User: How does a binder grip a helical surface where leucines, valines and alanines mingle with charged and polar side chains? My target is a nascent polypeptide-associated complex subunit alpha-like UBA domain-containing protein from Burkholderiales.

Target: MISPAQPTGAKPLTIARTKTQKVKDALEVAGAELVLTNEVLQEALPDEAKEDALVSRALEQNLEVESKVQQAADELTAVTKLLKAEEAHTEKLEKVIEGLVEANKK

Starting minibinder: MGKKKDEKKKLKKLLKLVEKQPKKLQKIWKEAIEEVEELMEEEEEDEEYEEEEEEEPEELKEFLEEGDEEMNSAMKNLIKALKKLIKKA

Computed backbone of the complex, before any changes:
């Protein structure tokens, strides 16, 4: 039934790492955009407007969002590093096993 | 000075800038939660034995879920504050 060797697609760990990295990269872009938006707000709003308590609190809350986005990006970076290390270990083990199989064929 | 007309126009530009960000950031944040959930599901399928190092994935998921609510509230409050300023101007 199965005649030629069939190439396999991307490995599960490679897929997980790639998905995680894409989300991390998107968060970094969104974080940079948020930093710029918060800077524009600080510069463009009149000083009189910043004295309003609701405006001041909203600006502070949005600066905290900026920090949370960066923290999420940093955490996902750590996750991608762990997945990359696990991916490398799996590849190394696969090569060792392949070598043992070939050696047993004489 | 006759700058009130320019100030109101500037505030409306700021409002448009701020209104565009919530949907994009919300989508990315939900994708992050989904990815963490997928990673955790692979661990859960493993066993009943308890040599687990249950720390970072659950903490990251909790952080992201709490952040989703805080982020949405902060952005809504900013939009509301800008709309109030525009009415006063």
């Amino acid at each position: 039934m199965i005649s030629p060797a069939q190439p396999t697609g991307a490995k599960p760990l490679t897929i997980a790492r790639t998905k995680t990295q894409k989300v991390k990269d998107a968060l970094e872009v969104a974080g940079a955009e948020l930093v710029l938006t918060n800077e524009v707000l600080q510069e463009a709003l009149p000083d009189e407007a910043k004295e309003d308590a609701l405006v001041s609190r909203a600006l502070e809350q949005n600066l905290e969002v900026e920090s949370k986005v960066q923290q999420a990006a940093d955490e996902l970076t750590a996750v991608t590093k762990l997945l990359k290390a696990e991916e490398a270990h799996t590849e190394k083990l696969e090569k060792v096993i392949e070598g043992l199989v070939e050696a047993n064929k004489k | 000075m006759g700058k009130k007309k320019d100030e109101k126009k500037k505030l409306k530009k700021l409002l448009k800038l701020v209104e565009k960000q919530p949907k994009k950031l919300q989508k990315i944040w939900k994708e992050a939660i989904e990815e963490v959930e997928e990673l955790m599901e692979e661990e859960e399928e493993d066993e009943e034995y308890e040599e687990e190092e249950e720390e970072e994935p659950e903490e990251l998921k909790e952080f992201l879920e709490e952040g989703d609510e805080e982020m949405n509230s902060a952005m809504k409050n900013l939009i509301k504050a800008l709309k109030k300023l525009i009415k006063k101007a």

Model: It must bury nonpolar surface without stranding polar groups. All structures and outcomes here are computed, not measured. Replacements are the binder's, and the partners they touch are the target's. Each trial is compared with the reference, the best design so far.

User: The first trial is L14V/W29F/E35Y/M75T. In helix 1, Leu14 touches Leu41, Ala44 and Leu45; Trp29 touches Leu27, Lys68, Val69 and Ala72; Glu35 meets Lys19 and hydrogen-bonds to Thr20. In helix 3, Met75 grazes Asn62 and Val65. Is predicted binding better or worse?

Model: Far worse than the reference. No reliable pose emerges, though smaller side chains at 14 and 29 may leave gaps.

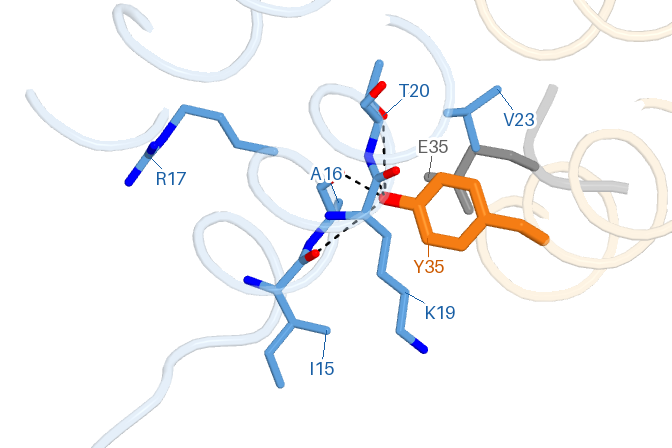
E35Y near target Lys19, Thr20 and Val23, with the old side chain gray, the new orange and the target blue. Only one of the repeated predictions is pictured each time, with dashes for its possible hydrogen bonds; some don't hold up in repeat predictions, and the text doesn't count them.

User: Is Q21E/L78K worth pursuing? Gln21 hydrogen-bonds to Thr37 and the Glu33 backbone; Leu78, in helix 3, rests against Leu41, Ala58 and Asn62.

Model: No, predicted binding is far worse, and the pose is uncertain. Glutamate cannot donate glutamine's hydrogen bonds, and lysine would bring charge into a largely nonpolar patch; either could hurt.

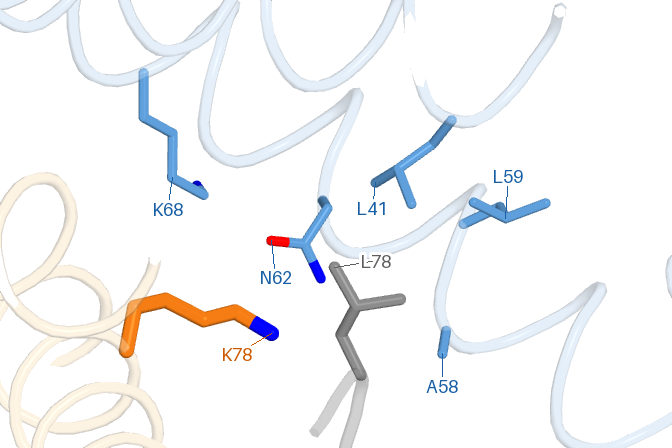
L78K laid onto the earlier pose, near target Leu41, Ala58 and Asn62.

User: Would I regret ordering E42T/L60F/E70A/N72L? Leu60 touches Glu75, Glu70 salt-bridges Lys68, and binder Glu42 and Asn72 lack steady partners.

Model: No, predicted binding improves, and all four carry forward. Phe60 spans Ala72, Glu75 and Leu76, while Thr42, Ala70 and Leu72 make no steady contact. Binder Met71 now reaches Lys68. The ring's wider coverage plausibly offsets the lost salt bridge, though it isn't tested alone.

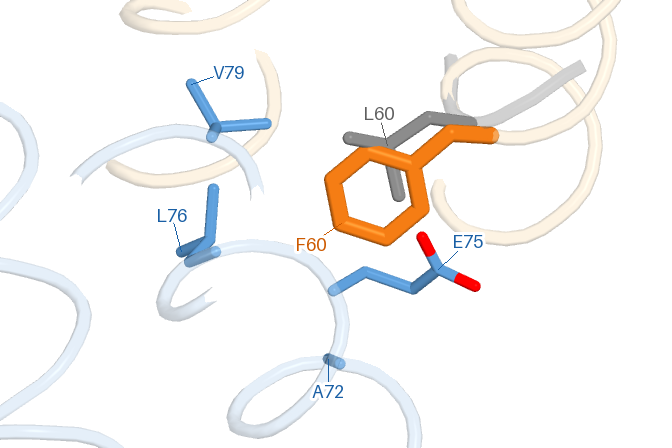
L60F near target Ala72, Glu75 and Leu76.

User: Does L14F/E35K bind better or worse? Leu14 sits against Leu41, Ala44 and Leu45, and Glu35 against Lys19 and Thr20.

Model: Far worse, by prediction, with no dependable pose. The ring may crowd its site, or target Lys19 may repel the new lysine.

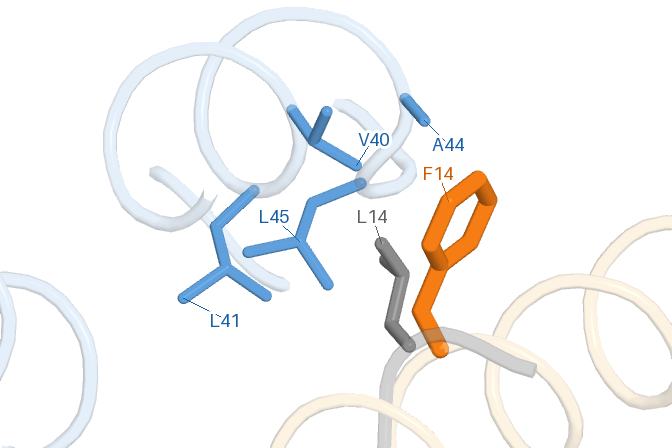
L14F near target Leu41, Ala44 and Leu45.

User: Is L17Y/E35K/F60L/M75L worth pursuing? Leu17 touches Thr37, Glu35 bonds to Thr20, Phe60 covers Ala72, Glu75 and Leu76, and Met75 grazes Leu34 and Asn62.

Model: No, modelled binding is far worse. Tyr17 bonds to Thr37 and reaches Val40, but the binder shifts: Lys35 moves to Lys22 and Val23, Leu60 keeps only Leu76, and Leu75 skims Asn62. Binder Leu25 and Ile28 lose their nonpolar partners, probably a substantial cost.

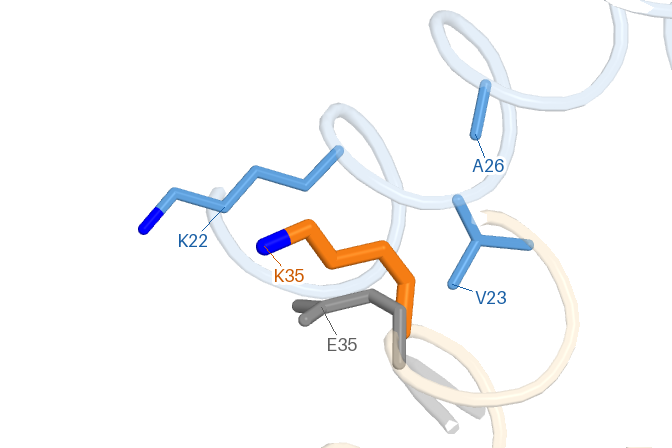
E35K near target Lys22 and Val23, with the old binder laid onto the new pose.

User: Would I regret L78M/K84Y? Leu78 contacts Leu41, Ala58 and Asn62; Lys84 brushes Asp52 and Leu54.

Model: Not really; predicted binding is about unchanged, so the reference stays. Met78 keeps leucine's partners and adds Leu59, and Tyr84 bonds to Asp52, but binder Ala74 loses its backbone bond to Asn62. Flexible, nonpolar methionine seems a fair stand-in.

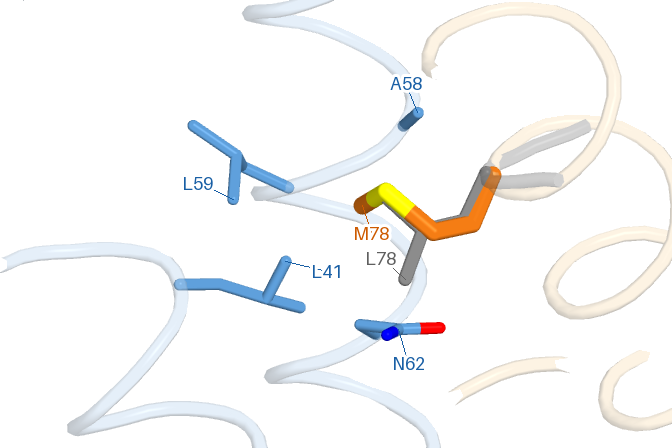
L78M near target Leu41, Ala58, Leu59 and Asn62.

User: Is L14Y/A74G better or worse? Leu14 touches Leu41, Ala44 and Leu45; Ala74 touches Gln61 and bonds to Asn62 through its backbone.

Model: Predicted to be worse than the reference. Tyr14 trades Leu45 for Val40, and Gly74 only skims Gln61, without the Asn62 bond. Glycine may also loosen helix 3.

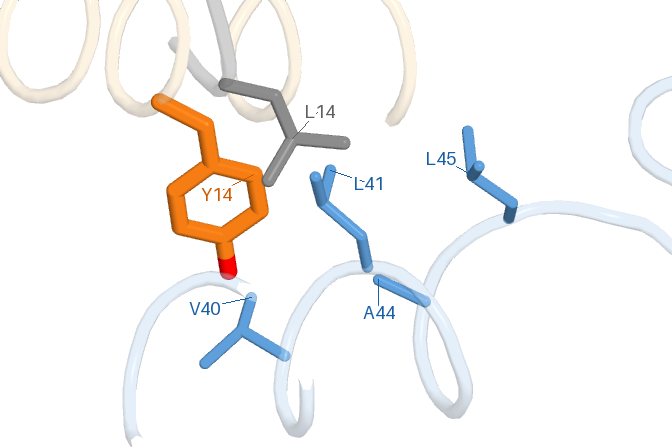
L14Y near target Val40, Leu41, Ala44 and Leu45.

User: Is E35D/L78V worth pursuing? Glu35 reaches Lys19 and Thr20; Leu78 reaches Leu41, Ala58 and Asn62.

Model: No, computed binding is far worse, with no trustworthy pose. Both replacements keep their chemical class but are shorter, suggesting that reach matters at one or both positions.

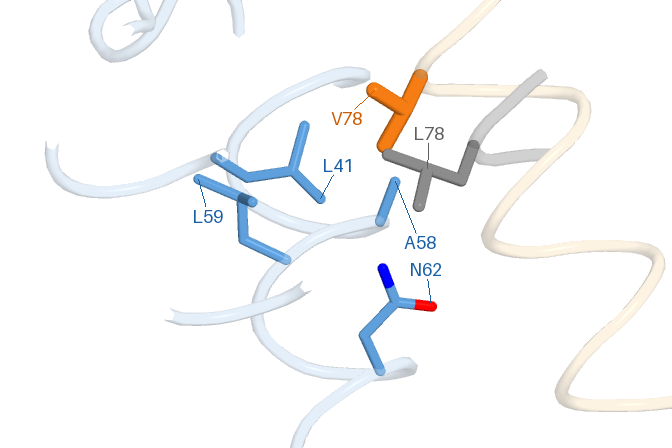
L78V near target Leu41, Ala58 and Asn62.

User: Would I regret K10R/E35N/F63M/K88E? Lys10 grazes Ala44, Glu35 bonds to Thr20, Phe63 covers Lys68, Gln71 and Ala72, and Lys88 brushes Asp52.

Model: Probably; predicted binding gets far worse. Arg10 and Glu88 have no steady partners, and Met63 loses Lys68, as do binder Trp29 and Met71. Asn35 still bonds to Thr20 but trades Lys19 for Val23, so that bond seems insufficient.

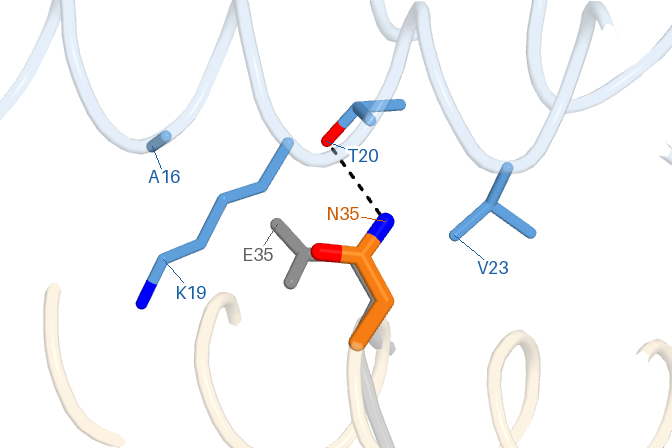
E35N near target Lys19, Thr20 and Val23.

User: Is L11Y/W29F better or worse? Leu11 grazes Leu45; Trp29 spans Leu27, Lys68, Val69 and Ala72.

Model: Far worse in the prediction. Tyr11 reaches Pro46, but Phe29 merely brushes Leu27 and Val69. The binder shifts, pulling its Leu14 off Leu41. The smaller ring probably cannot fill tryptophan's space.

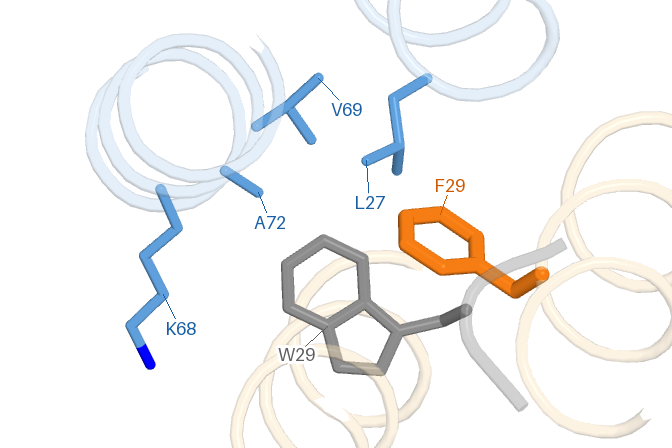
W29F near target Leu27, Lys68, Val69 and Ala72.

User: Is E7D/I28A/W29M/M75R worth pursuing? Glu7 touches Pro46, Ile28 touches Ala26 and Leu27, Trp29 spans Leu27, Lys68, Val69 and Ala72, and Met75 grazes Leu34 and Asn62.

Model: No, it is predicted to bind far worse. Ala28 keeps its partners, but Asp7 and Arg75 have no steady ones, and Met29 only skims Leu27. New polar contacts with target Lys68 and Gln61 apparently cannot repay the lost packing.

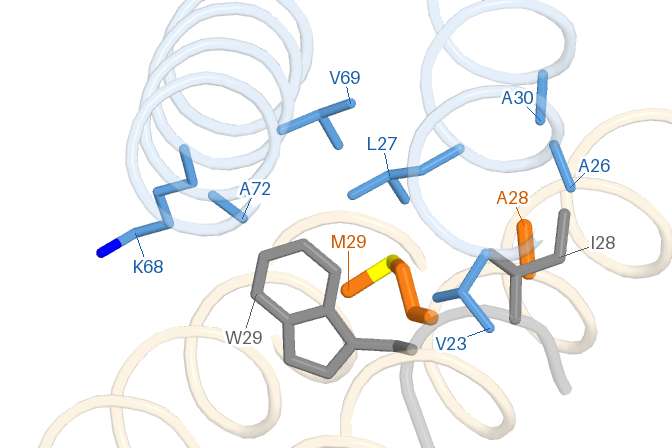
I28A/W29M near target Ala26, Leu27, Val69 and Ala72.

User: Would I regret E35L/F63H? Glu35 meets Lys19 and Thr20; Phe63 meets Lys68, Gln71 and Ala72.

Model: Probably; expected binding is far worse. Leu35 keeps both neighbours but cannot hydrogen-bond to Thr20. His63 bonds to Gln71 while losing Lys68 and Ala72. The sites seem to prefer their original polarity, though either replacement could be responsible.

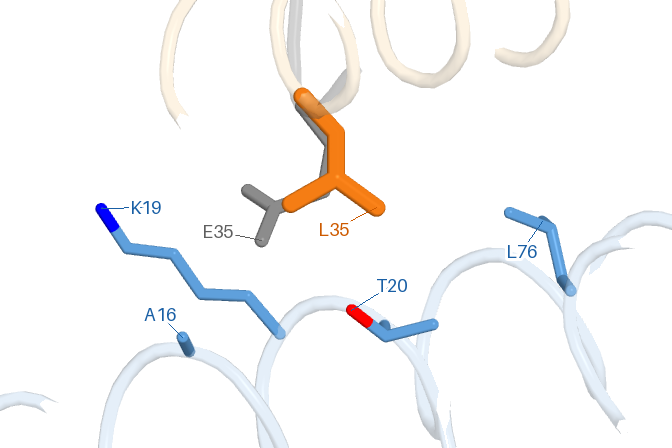
E35L near target Lys19 and Thr20.

User: Is L11F/K24R better or worse? Leu11 grazes Leu45, and Lys24 salt-bridges Glu33.

Model: Predicted to be better, and both carry forward. Phe11 lies against Leu45 and Pro46, and Arg24 keeps the salt bridge. Binder Leu17 gains Val40, and Met75 gains Val65. Extra nonpolar burial may explain it; the similar Tyr11 perhaps suffered from its pairing with W29F.

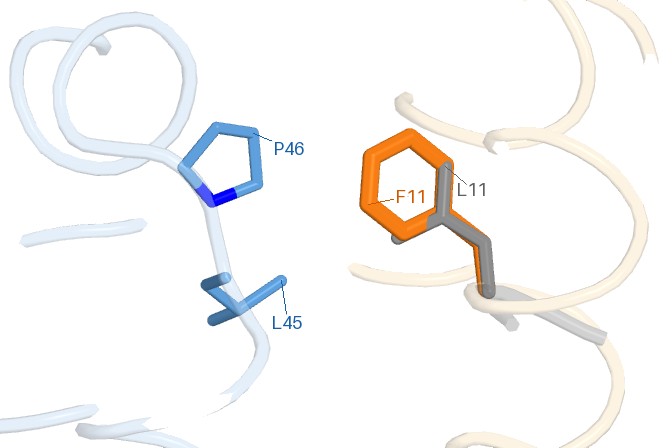
L11F near target Leu45 and Pro46.

User: Is K10I/L17S/W29F/A81R worth pursuing? Lys10 touches Ala44; Leu17, Thr37 and Val40; Trp29, Leu27, Lys68, Val69 and Ala72; and Ala81, Leu54 and Val55.

Model: No, predicted binding is far worse, and the pose is unresolved. Ser17 and Phe29 remove nonpolar surface, while Arg81 may crowd its nonpolar neighbours.

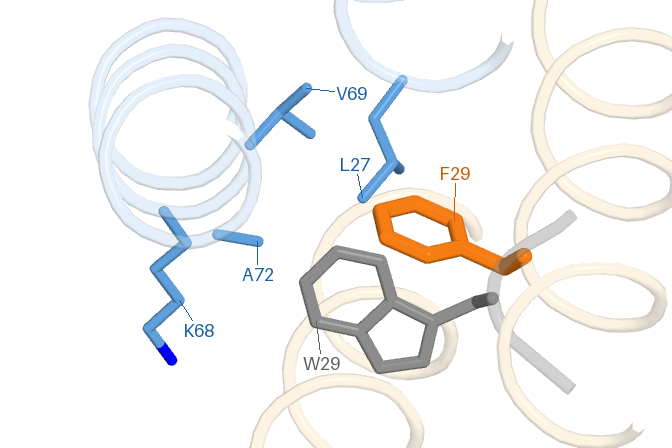
W29F near target Leu27, Lys68, Val69 and Ala72.

User: Would I regret L17M/E56Y? Leu17 touches Thr37 and Val40; Glu56, in a loop, has no steady partner.

Model: Not really; modelled binding is about the same, and neither is kept. Met17 adds Leu41, while Tyr56 finds no lasting contact. Methionine again seems to cover for leucine.

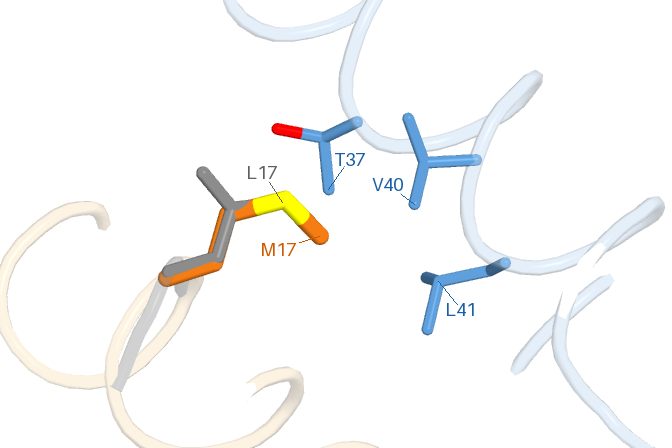
L17M near target Thr37, Val40 and Leu41.

User: Is L14E/L25V/E35K/F60M better or worse? Leu14 touches Leu41, Ala44 and Leu45; Leu25, Val69; Glu35, Lys19 and Thr20; and Phe60, Ala72, Glu75 and Leu76.

Model: Predicted to be far worse, without a credible pose. Likely costs include a charge among the target's leucines and a lysine facing its Lys19.

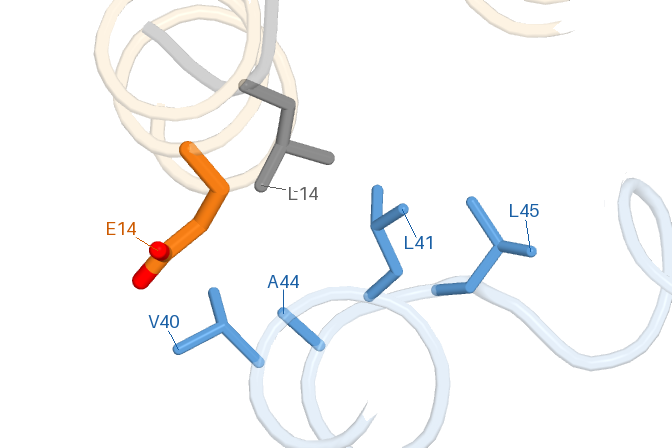
L14E near target Leu41, Ala44 and Leu45.

User: Which design comes out best, and what does this target want?

Model: The best prediction combines L11F/K24R with E42T/L60F/E70A/N72L: MGKKKDEKKKFKKLLKLVEKQPKRLQKIWKEAIEEVEELMETEEEDEEYEEEEEEEPEEFKEFLEEGDEAMLSAMKNLIKALKKLIKKA

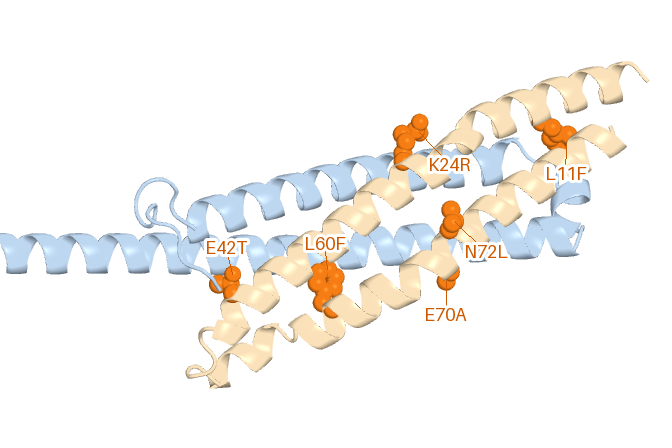
The final complex, with the target pale blue, the binder pale orange and side chains that differ from the start as orange spheres.

The predictions favor a nonpolar strip along binder helices 1 and 3: Leu14 against target Leu41, Ala44 and Leu45, Trp29 between target Leu27 and Val69, and Phe63 over target Lys68, Gln71 and Ala72. Positions 17 and 78 accept leucine or methionine. Phenylalanines at 11 and 60 extend coverage to target Pro46 and Leu76.

Among polar contacts, they favor Glu35 beside target Lys19 and Thr20, Gln21 bonding to target Thr37, and a positive residue at 24 facing target Glu33.

They disfavor shrinking Trp29 or Leu78, replacing Glu35 or Leu14, and putting charges into nonpolar patches. Since replacements always come in groups, each position's role remains an inference.